# Editing a minibinder against LptE

The target is the LPS assembly lipoprotein LptE from Alphaproteobacteria.

Target sequence: MRLAPVFALAAALLTAACGFQPLYQGGADGAVRGGIAGVEVGPIADRLGQEMRNRLIERMGSGEGSDYRLDVVLNTETEGFGIRSDAAATQEQMILTAAIRLTPIGTDTPVIEDTLRARTSYDLVLSDYATVAEREDAARRLAFELAERIHRRLALYFNQKDKEKTGQ

Starting binder: DEEEKSKLIEELTDELFDIQREIQKSIVKIARELVEKNGDSEESEEIIQQAIHLFKETTIITHVLIDTLEELIMED

Computed backbone of the complex, before any changes:
Amino acid sequence: MRLAPVFALAAALLTAACGFQPLYQGGADGAVRGGIAGVEVGPIADRLGQEMRNRLIERMGSGEGSDYRLDVVLNTETEGFGIRSDAAATQEQMILTAAIRLTPIGTDTPVIEDTLRARTSYDLVLSDYATVAEREDAARRLAFELAERIHRRLALYFNQKDKEKTGQ
Amino acid sequence: DEEEKSKLIEELTDELFDIQREIQKSIVKIARELVEKNGDSEESEEIIQQAIHLFKETTIITHVLIDTLEELIMED
């Protein structure tokens, strides 16, 4: 029952995947860019966090933020799947969770407080070096995916804020 | 209602990832049951390879669904 609606939705959505959705239209686009430029990205723990922070700063533009502080806490988990047997996993999934807070400078109350999650999978191989490389690559891909979703979340917030300012 | 859209997108994303995991658990379970019936054979190896393929395709399709769902909700 629940799977049938998912399959029908999947088929319909695959045909719509070619749609264009420009985010850069008119004055509202300028207000969003202006709001995002006012965001300072705080330090994010560990090497993966530093990579995510660099991607976030790259996406934010000039990054001369003095209006908001963005804080992100990352958590990484893995789960193995053994298609041949329970004793040896053949596939692994990684889950990256980002807890985010956007707080106006000079305040203690966040205007955004969310948790975002992404999941991917990869083959497990017998080489320890190859396995470490696969996990590092997966973690980086997930961090960049979440950085894009964080950027989009901020854009939505500033678009809403602009609508409230203009009475729209 | 941009905040409501954002909350909806993240909730549905979580549900789709949960569905992905359940489908992949079922793929593994079914593959193992079929291999048990056929024993150690070329047929069993083909079943395993097809299961690995479906496992990977499920991950790809899930990400496509999430991206497309997000686009649809943002248009509302």

All structures and binding outcomes here were computed, not measured.

## The target's G82–D86 loop and the binder's second helix

The first variant, A51L, enlarged an alanine on the binder's second helix that grazed target I83. Predicted binding was weaker than for the starting design, which remained the incumbent. The binder could not be placed reliably, perhaps because leucine needed more room than the site offered.

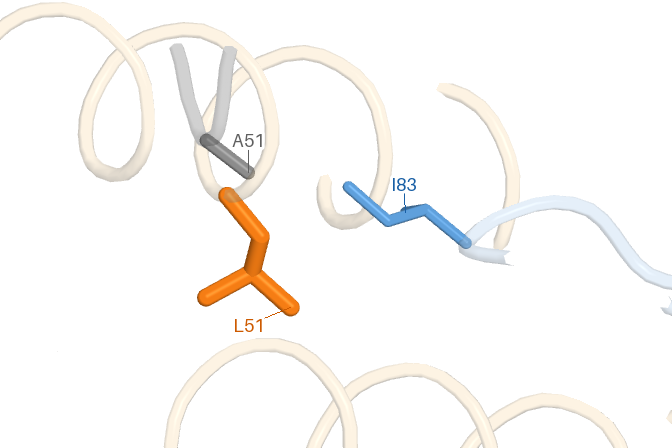
A51L beside target I83, with the old side chain gray, the new one orange and target residues blue. Only one of the repeated predictions is pictured each time, with dashes for its possible hydrogen bonds; some don't hold up in repeat predictions, and the text doesn't count them.

In R32V+L65W, the first-helix arginine had hydrogen-bonded to the backbone of target G82 and S85 and formed a salt bridge with D86, while the second-helix leucine had rested on target A10. The calculation disfavored the pair and gave no dependable pose. Valine cannot reproduce those polar contacts, although the bulky tryptophan may also have contributed.

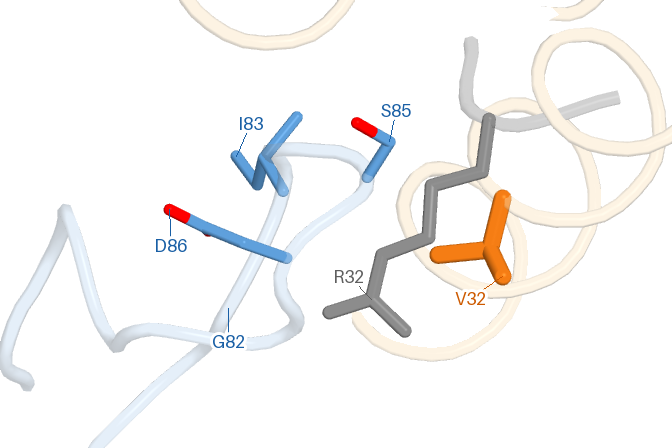
R32V with target G82, I83, S85 and D86.

E71Q+L72D changed two residues late in the second helix, neither in lasting contact with LptE. Predicted binding was essentially unchanged, and the incumbent stayed. The replacements found no steady partners either, which probably explains the indifference.

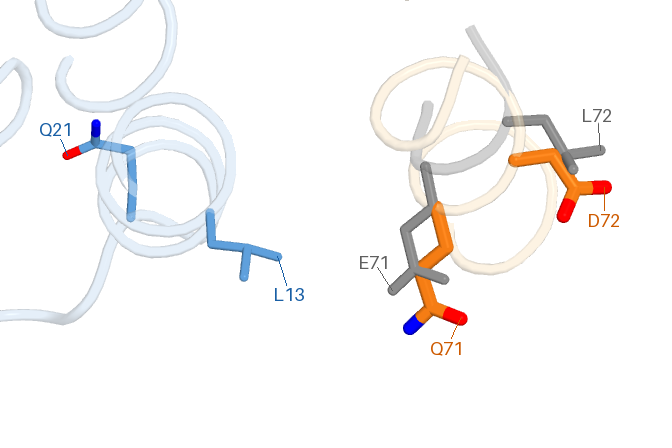
E71Q+L72D with target L13 and Q21.

## The R117–R119 strand and the neighboring target helix

F17Y+V35I altered two first-helix residues: a phenylalanine lying across target R117, A118 and R119, and a valine with no regular partner. This variant was predicted to bind more tightly and became the incumbent. Binder Y17 still covered target A118 and R119 and added a hydrogen bond to E145, while binder I35 brushed target I83 and binder A51 settled against it. The hydroxyl plausibly helped by linking the target's strand and helix through one side chain, but neither edit was tested alone.

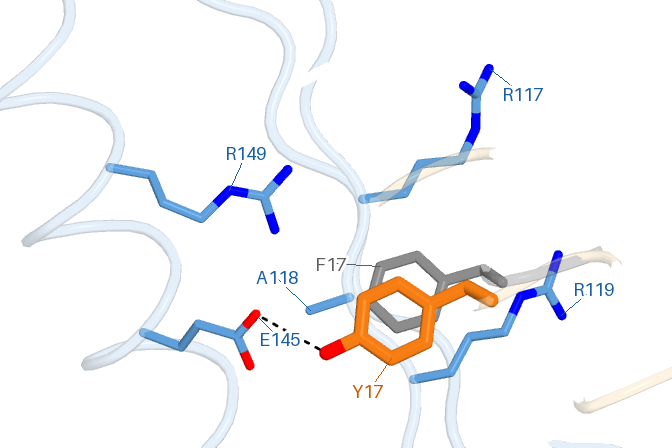
F17Y among target R117, A118, R119, E145 and R149.

E70P replaced a second-helix glutamate that formed a salt bridge with target R152. Predicted binding was stronger, and the edit was kept. Proline only skimmed R152, but binder E3 gained contacts with target L156 and Q160, binder D14 paired with target R149, and binder E2 left L156. Proline usually disturbs helices, so it may have adjusted this end of the binder in a way that seated the first helix better.

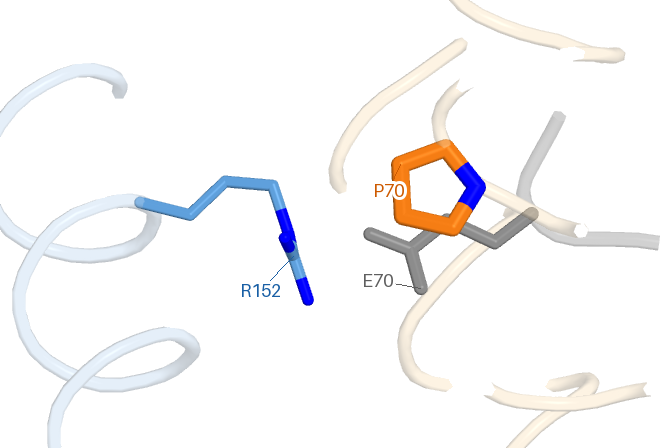
E70P next to target R152.

## The F81–I83 patch and the charged contacts

V28L lengthened a first-helix valine nestled against target F81 and I83. The variant was expected to be a weaker binder and was dropped. Leucine touched the same two residues, but binder R32 lost its packing on target S85 and D86, along with the salt bridge. The extra bulk may have held the loop away.

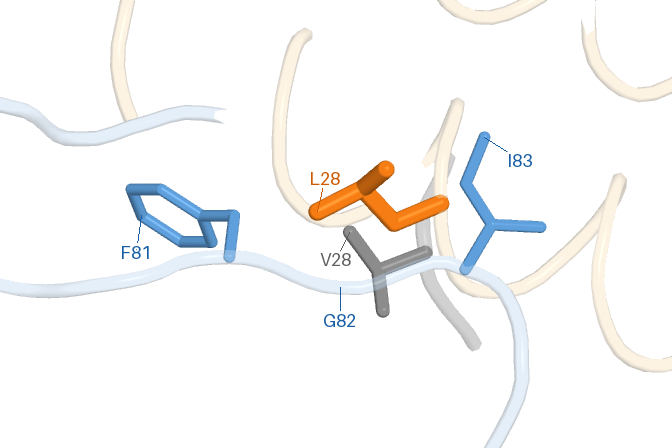
V28L against target F81, G82 and I83.

E3H+I9Q+D18W changed three first-helix residues. The glutamate had contacted target L156 and Q160, the isoleucine had leaned on target R152, and the aspartate had paired with target R117. Predicted binding was much weaker. In a shifted pose, H3 retained Q160, Q9 scarcely reached R152 and W18 had no stable partner. Removing two acids from a face opposite so many arginines was a likely cost, though the edits were not separated.

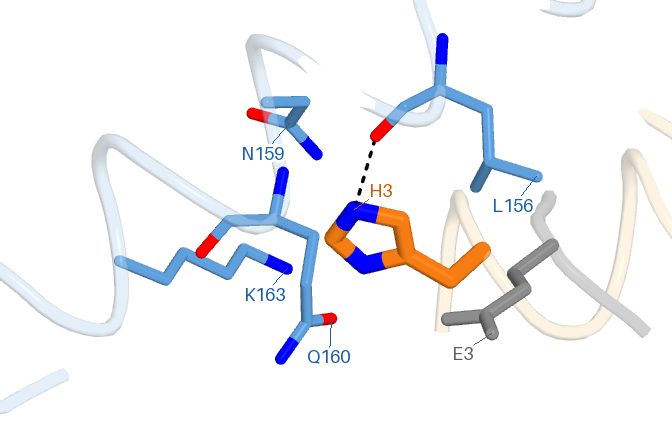
E3H with target L156, N159, Q160 and K163.

On the second helix, E45R+K56Y replaced the salt-bridge partners of target R84 and D123, respectively. The calculation strongly disfavored it. Neither new residue held a contact, and binder R32 slipped off target S85 and D86. Repulsion between the new arginine and R84 is one reasonable explanation.

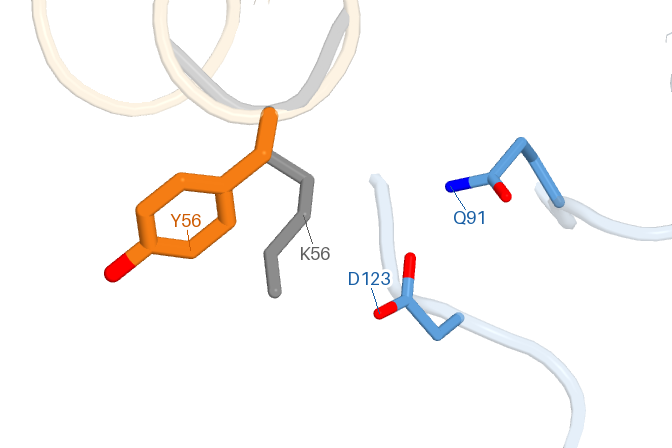
K56Y with target Q91 and D123.

A51D edited the binder alanine that now sat against target I83. It was predicted to bind far more weakly. Aspartate still met I83, but the pose moved and binder R32 lost its bridge to target D86. Taken with A51L, this suggests a tight, nonpolar site that accepts bulk poorly and charge even less.

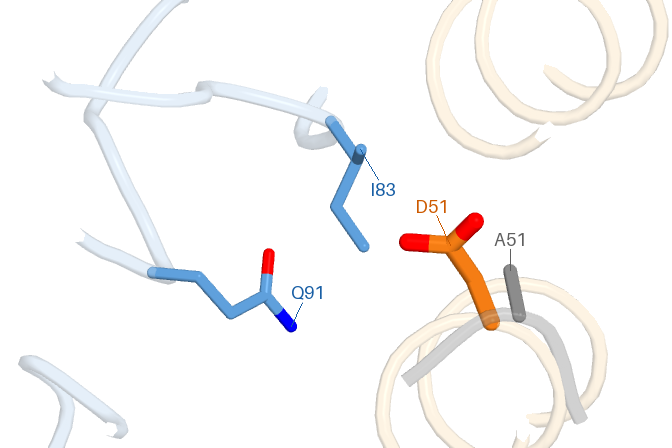
A51D with target I83 and Q91.

T13Y+I66F put an aromatic ring on each binder helix, where threonine had lightly touched target E145 and R149 and isoleucine had just reached E145. Predicted binding fell sharply, leaving the incumbent in place. Y13 lay against R149, while the bridge from binder D14 to R149 and the hydrogen bond from binder E3 to target Q160 disappeared. F66 still only grazed E145. Either ring could have crowded the polar contacts along the target helix.

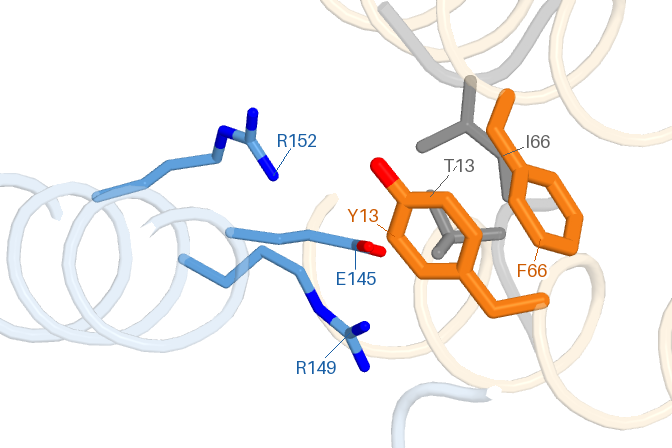
T13Y+I66F opposite target E145, R149 and R152.

## Around target R119 and R84

In R21H+I52K, the first-helix arginine had pressed against the likewise positive target R119, and the second-helix isoleucine had contacted target I83. The calculation favored this variant, making it the incumbent. H21 kept the R119 contact and hydrogen-bonded to target E79. K52 still lay on I83, though close to the positive target R84, and binder K56 lost its bridge to target D123. Relief of repulsion at R119 may have outweighed those costs, but the pair was only assessed together.

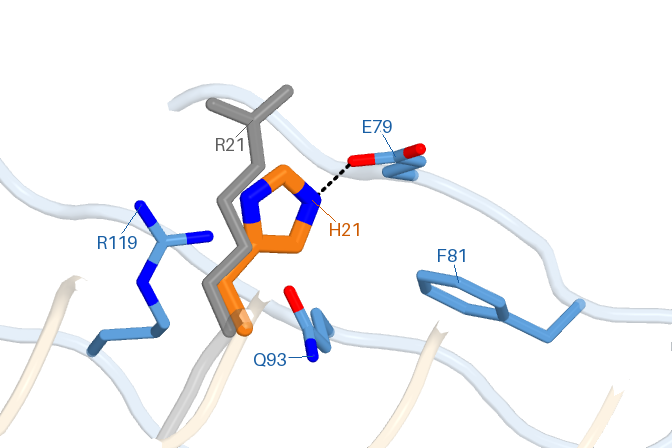
R21H among target E79, F81, Q93 and R119.

Q20R changed the adjacent binder glutamine, which also rested on target R119. The result was expected to be a far weaker binder. No trustworthy pose emerged, but returning a positive charge to the vicinity of R119 was probably unfavorable.

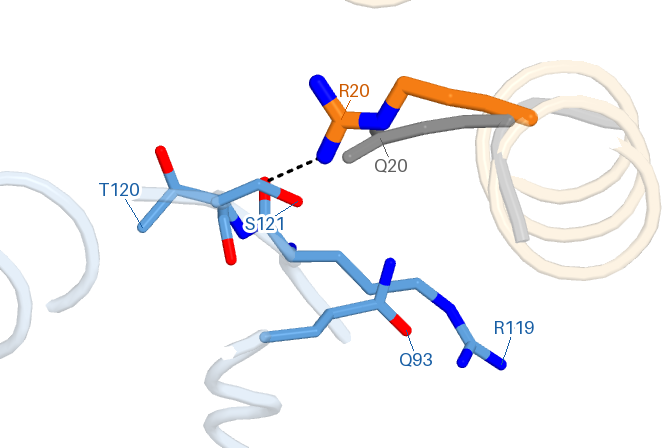
Q20R with target Q93, R119, T120 and S121.

Q20G+I48T+H63Q removed that glutamine and two second-helix side chains: an isoleucine on target I83 and R84, and a histidine hydrogen-bonded to the target R119 backbone. Predicted binding held about level, and the edits were not kept. G20 lost contact, T48 added a hydrogen bond to R84, and Q63 switched to target E145. Gains and losses may have cancelled.

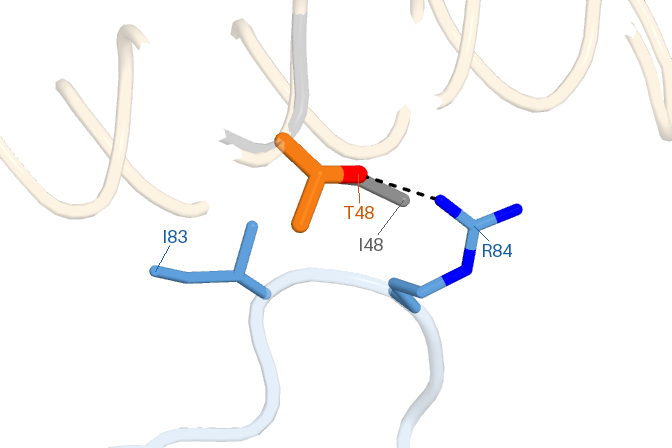
I48T by target I83 and R84, with the old binder superimposed on the new pose.

S6D+Y17W+R32N spanned the first helix. Serine had brushed target R152 and L156, tyrosine had linked the target strand to E145, and arginine had gripped the target loop at G82, S85 and D86. Predicted binding was far weaker. D6 met L156, W17 lacked the E145 hydrogen bond, and N32 bonded to the loop backbone without bridging to D86. Losing those two polar anchors likely mattered, as may the loss of the bridge from binder D18 to target R117.

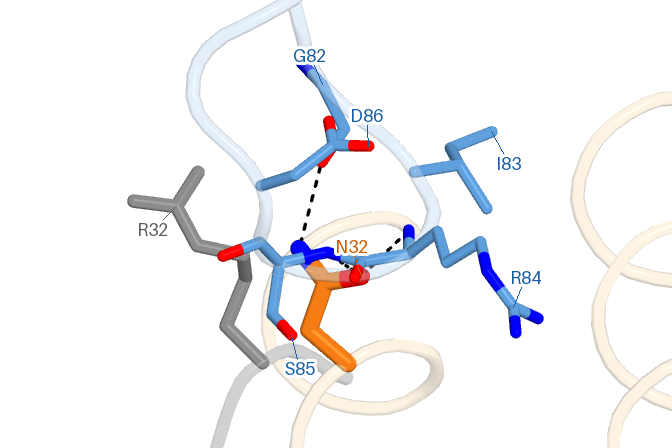
R32N along target G82 through D86.

## The target helix from E145 to K163

E2I+I66P replaced binder residues with only glancing contacts, the glutamate at target L156 and N159 and the isoleucine at target E145. It was heavily disfavored by the calculation, with no reliable pose to inspect. A proline deeper in the second helix than P70 may have disrupted it, though E2I cannot be excluded.

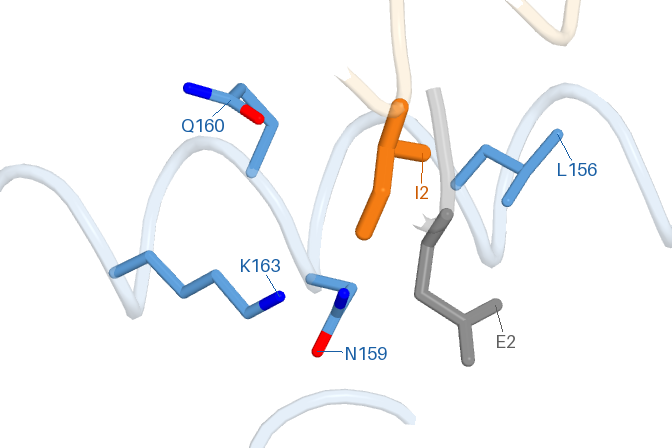
E2I with target L156, N159, Q160 and K163.

T13I changed the binder threonine at the edge of target E145 and R149. Predicted binding was about the same, so the incumbent stood. Isoleucine made fuller contact with R149, apparently too little to matter alone.

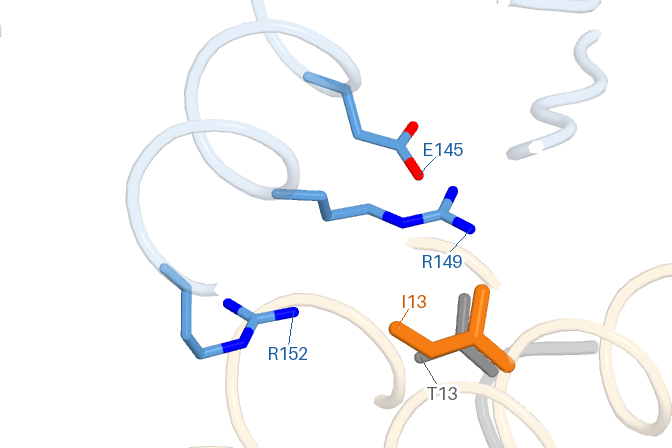
T13I with target E145, R149 and R152.

D1N+T13I+M74L combined that edit with changes near both binder termini, where aspartate had grazed target K163 and methionine had no persistent contact. This variant was predicted to bind more tightly and became the incumbent. N1, I13 and L74 rested on target Q160, R149 and L156, respectively, and binder E2 engaged target L156, N159 and Q160. Since T13I alone was neutral, the gain probably required one or both terminal edits, perhaps acting with it.

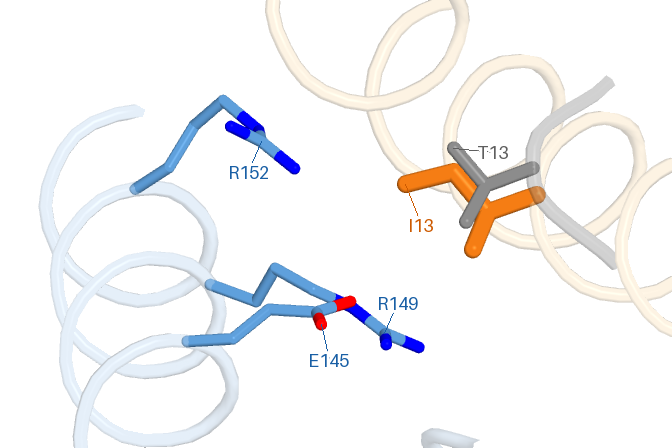
T13I, as part of D1N+T13I+M74L, with target E145, R149 and R152.

## The interface as a whole

The best design carried D1N+T13I+F17Y+R21H+V35I+I52K+E70P+M74L. Its interface was modelled with confidence, and its predicted binding was far stronger than that of the start.

Final binder: NEEEKSKLIEELIDELYDIQHEIQKSIVKIARELIEKNGDSEESEEIIQQAKHLFKETTIITHVLIDTLPELILED

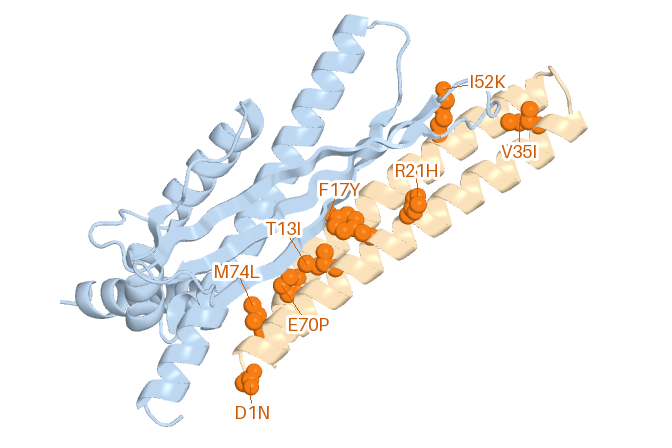
The final complex, with LptE pale blue, the binder pale orange and side chains that differ from the start as orange spheres.

The predictions favor a binder that meets LptE's basic residues with acids: binder E2 at target K163, E3 at R153, E10 at R149 and R152, D14 and D18 at R117, and E45 at R84. Over the target strands, the preferred designs had tyrosine at binder position 17, reaching target E145, and histidine at 21, reaching target E79. They also kept arginine at 32 to hold the target loop at D86.

The hydrophobic patch at target F81 and I83 appears to want a close fit, with small residues at binder 28 and 51 alongside binder I48 and F55. Along the target helix, the calculation favored binder P70 and, as a group, N1, I13 and L74.

The predictions argue against extra bulk at binder 28 or 51, an acid at 51, and arginine at 20 beside target R119. Less certainly, because these edits came in combinations, they discourage reversing the charge at binder 45, replacing R32, or putting phenylalanine or proline at 66.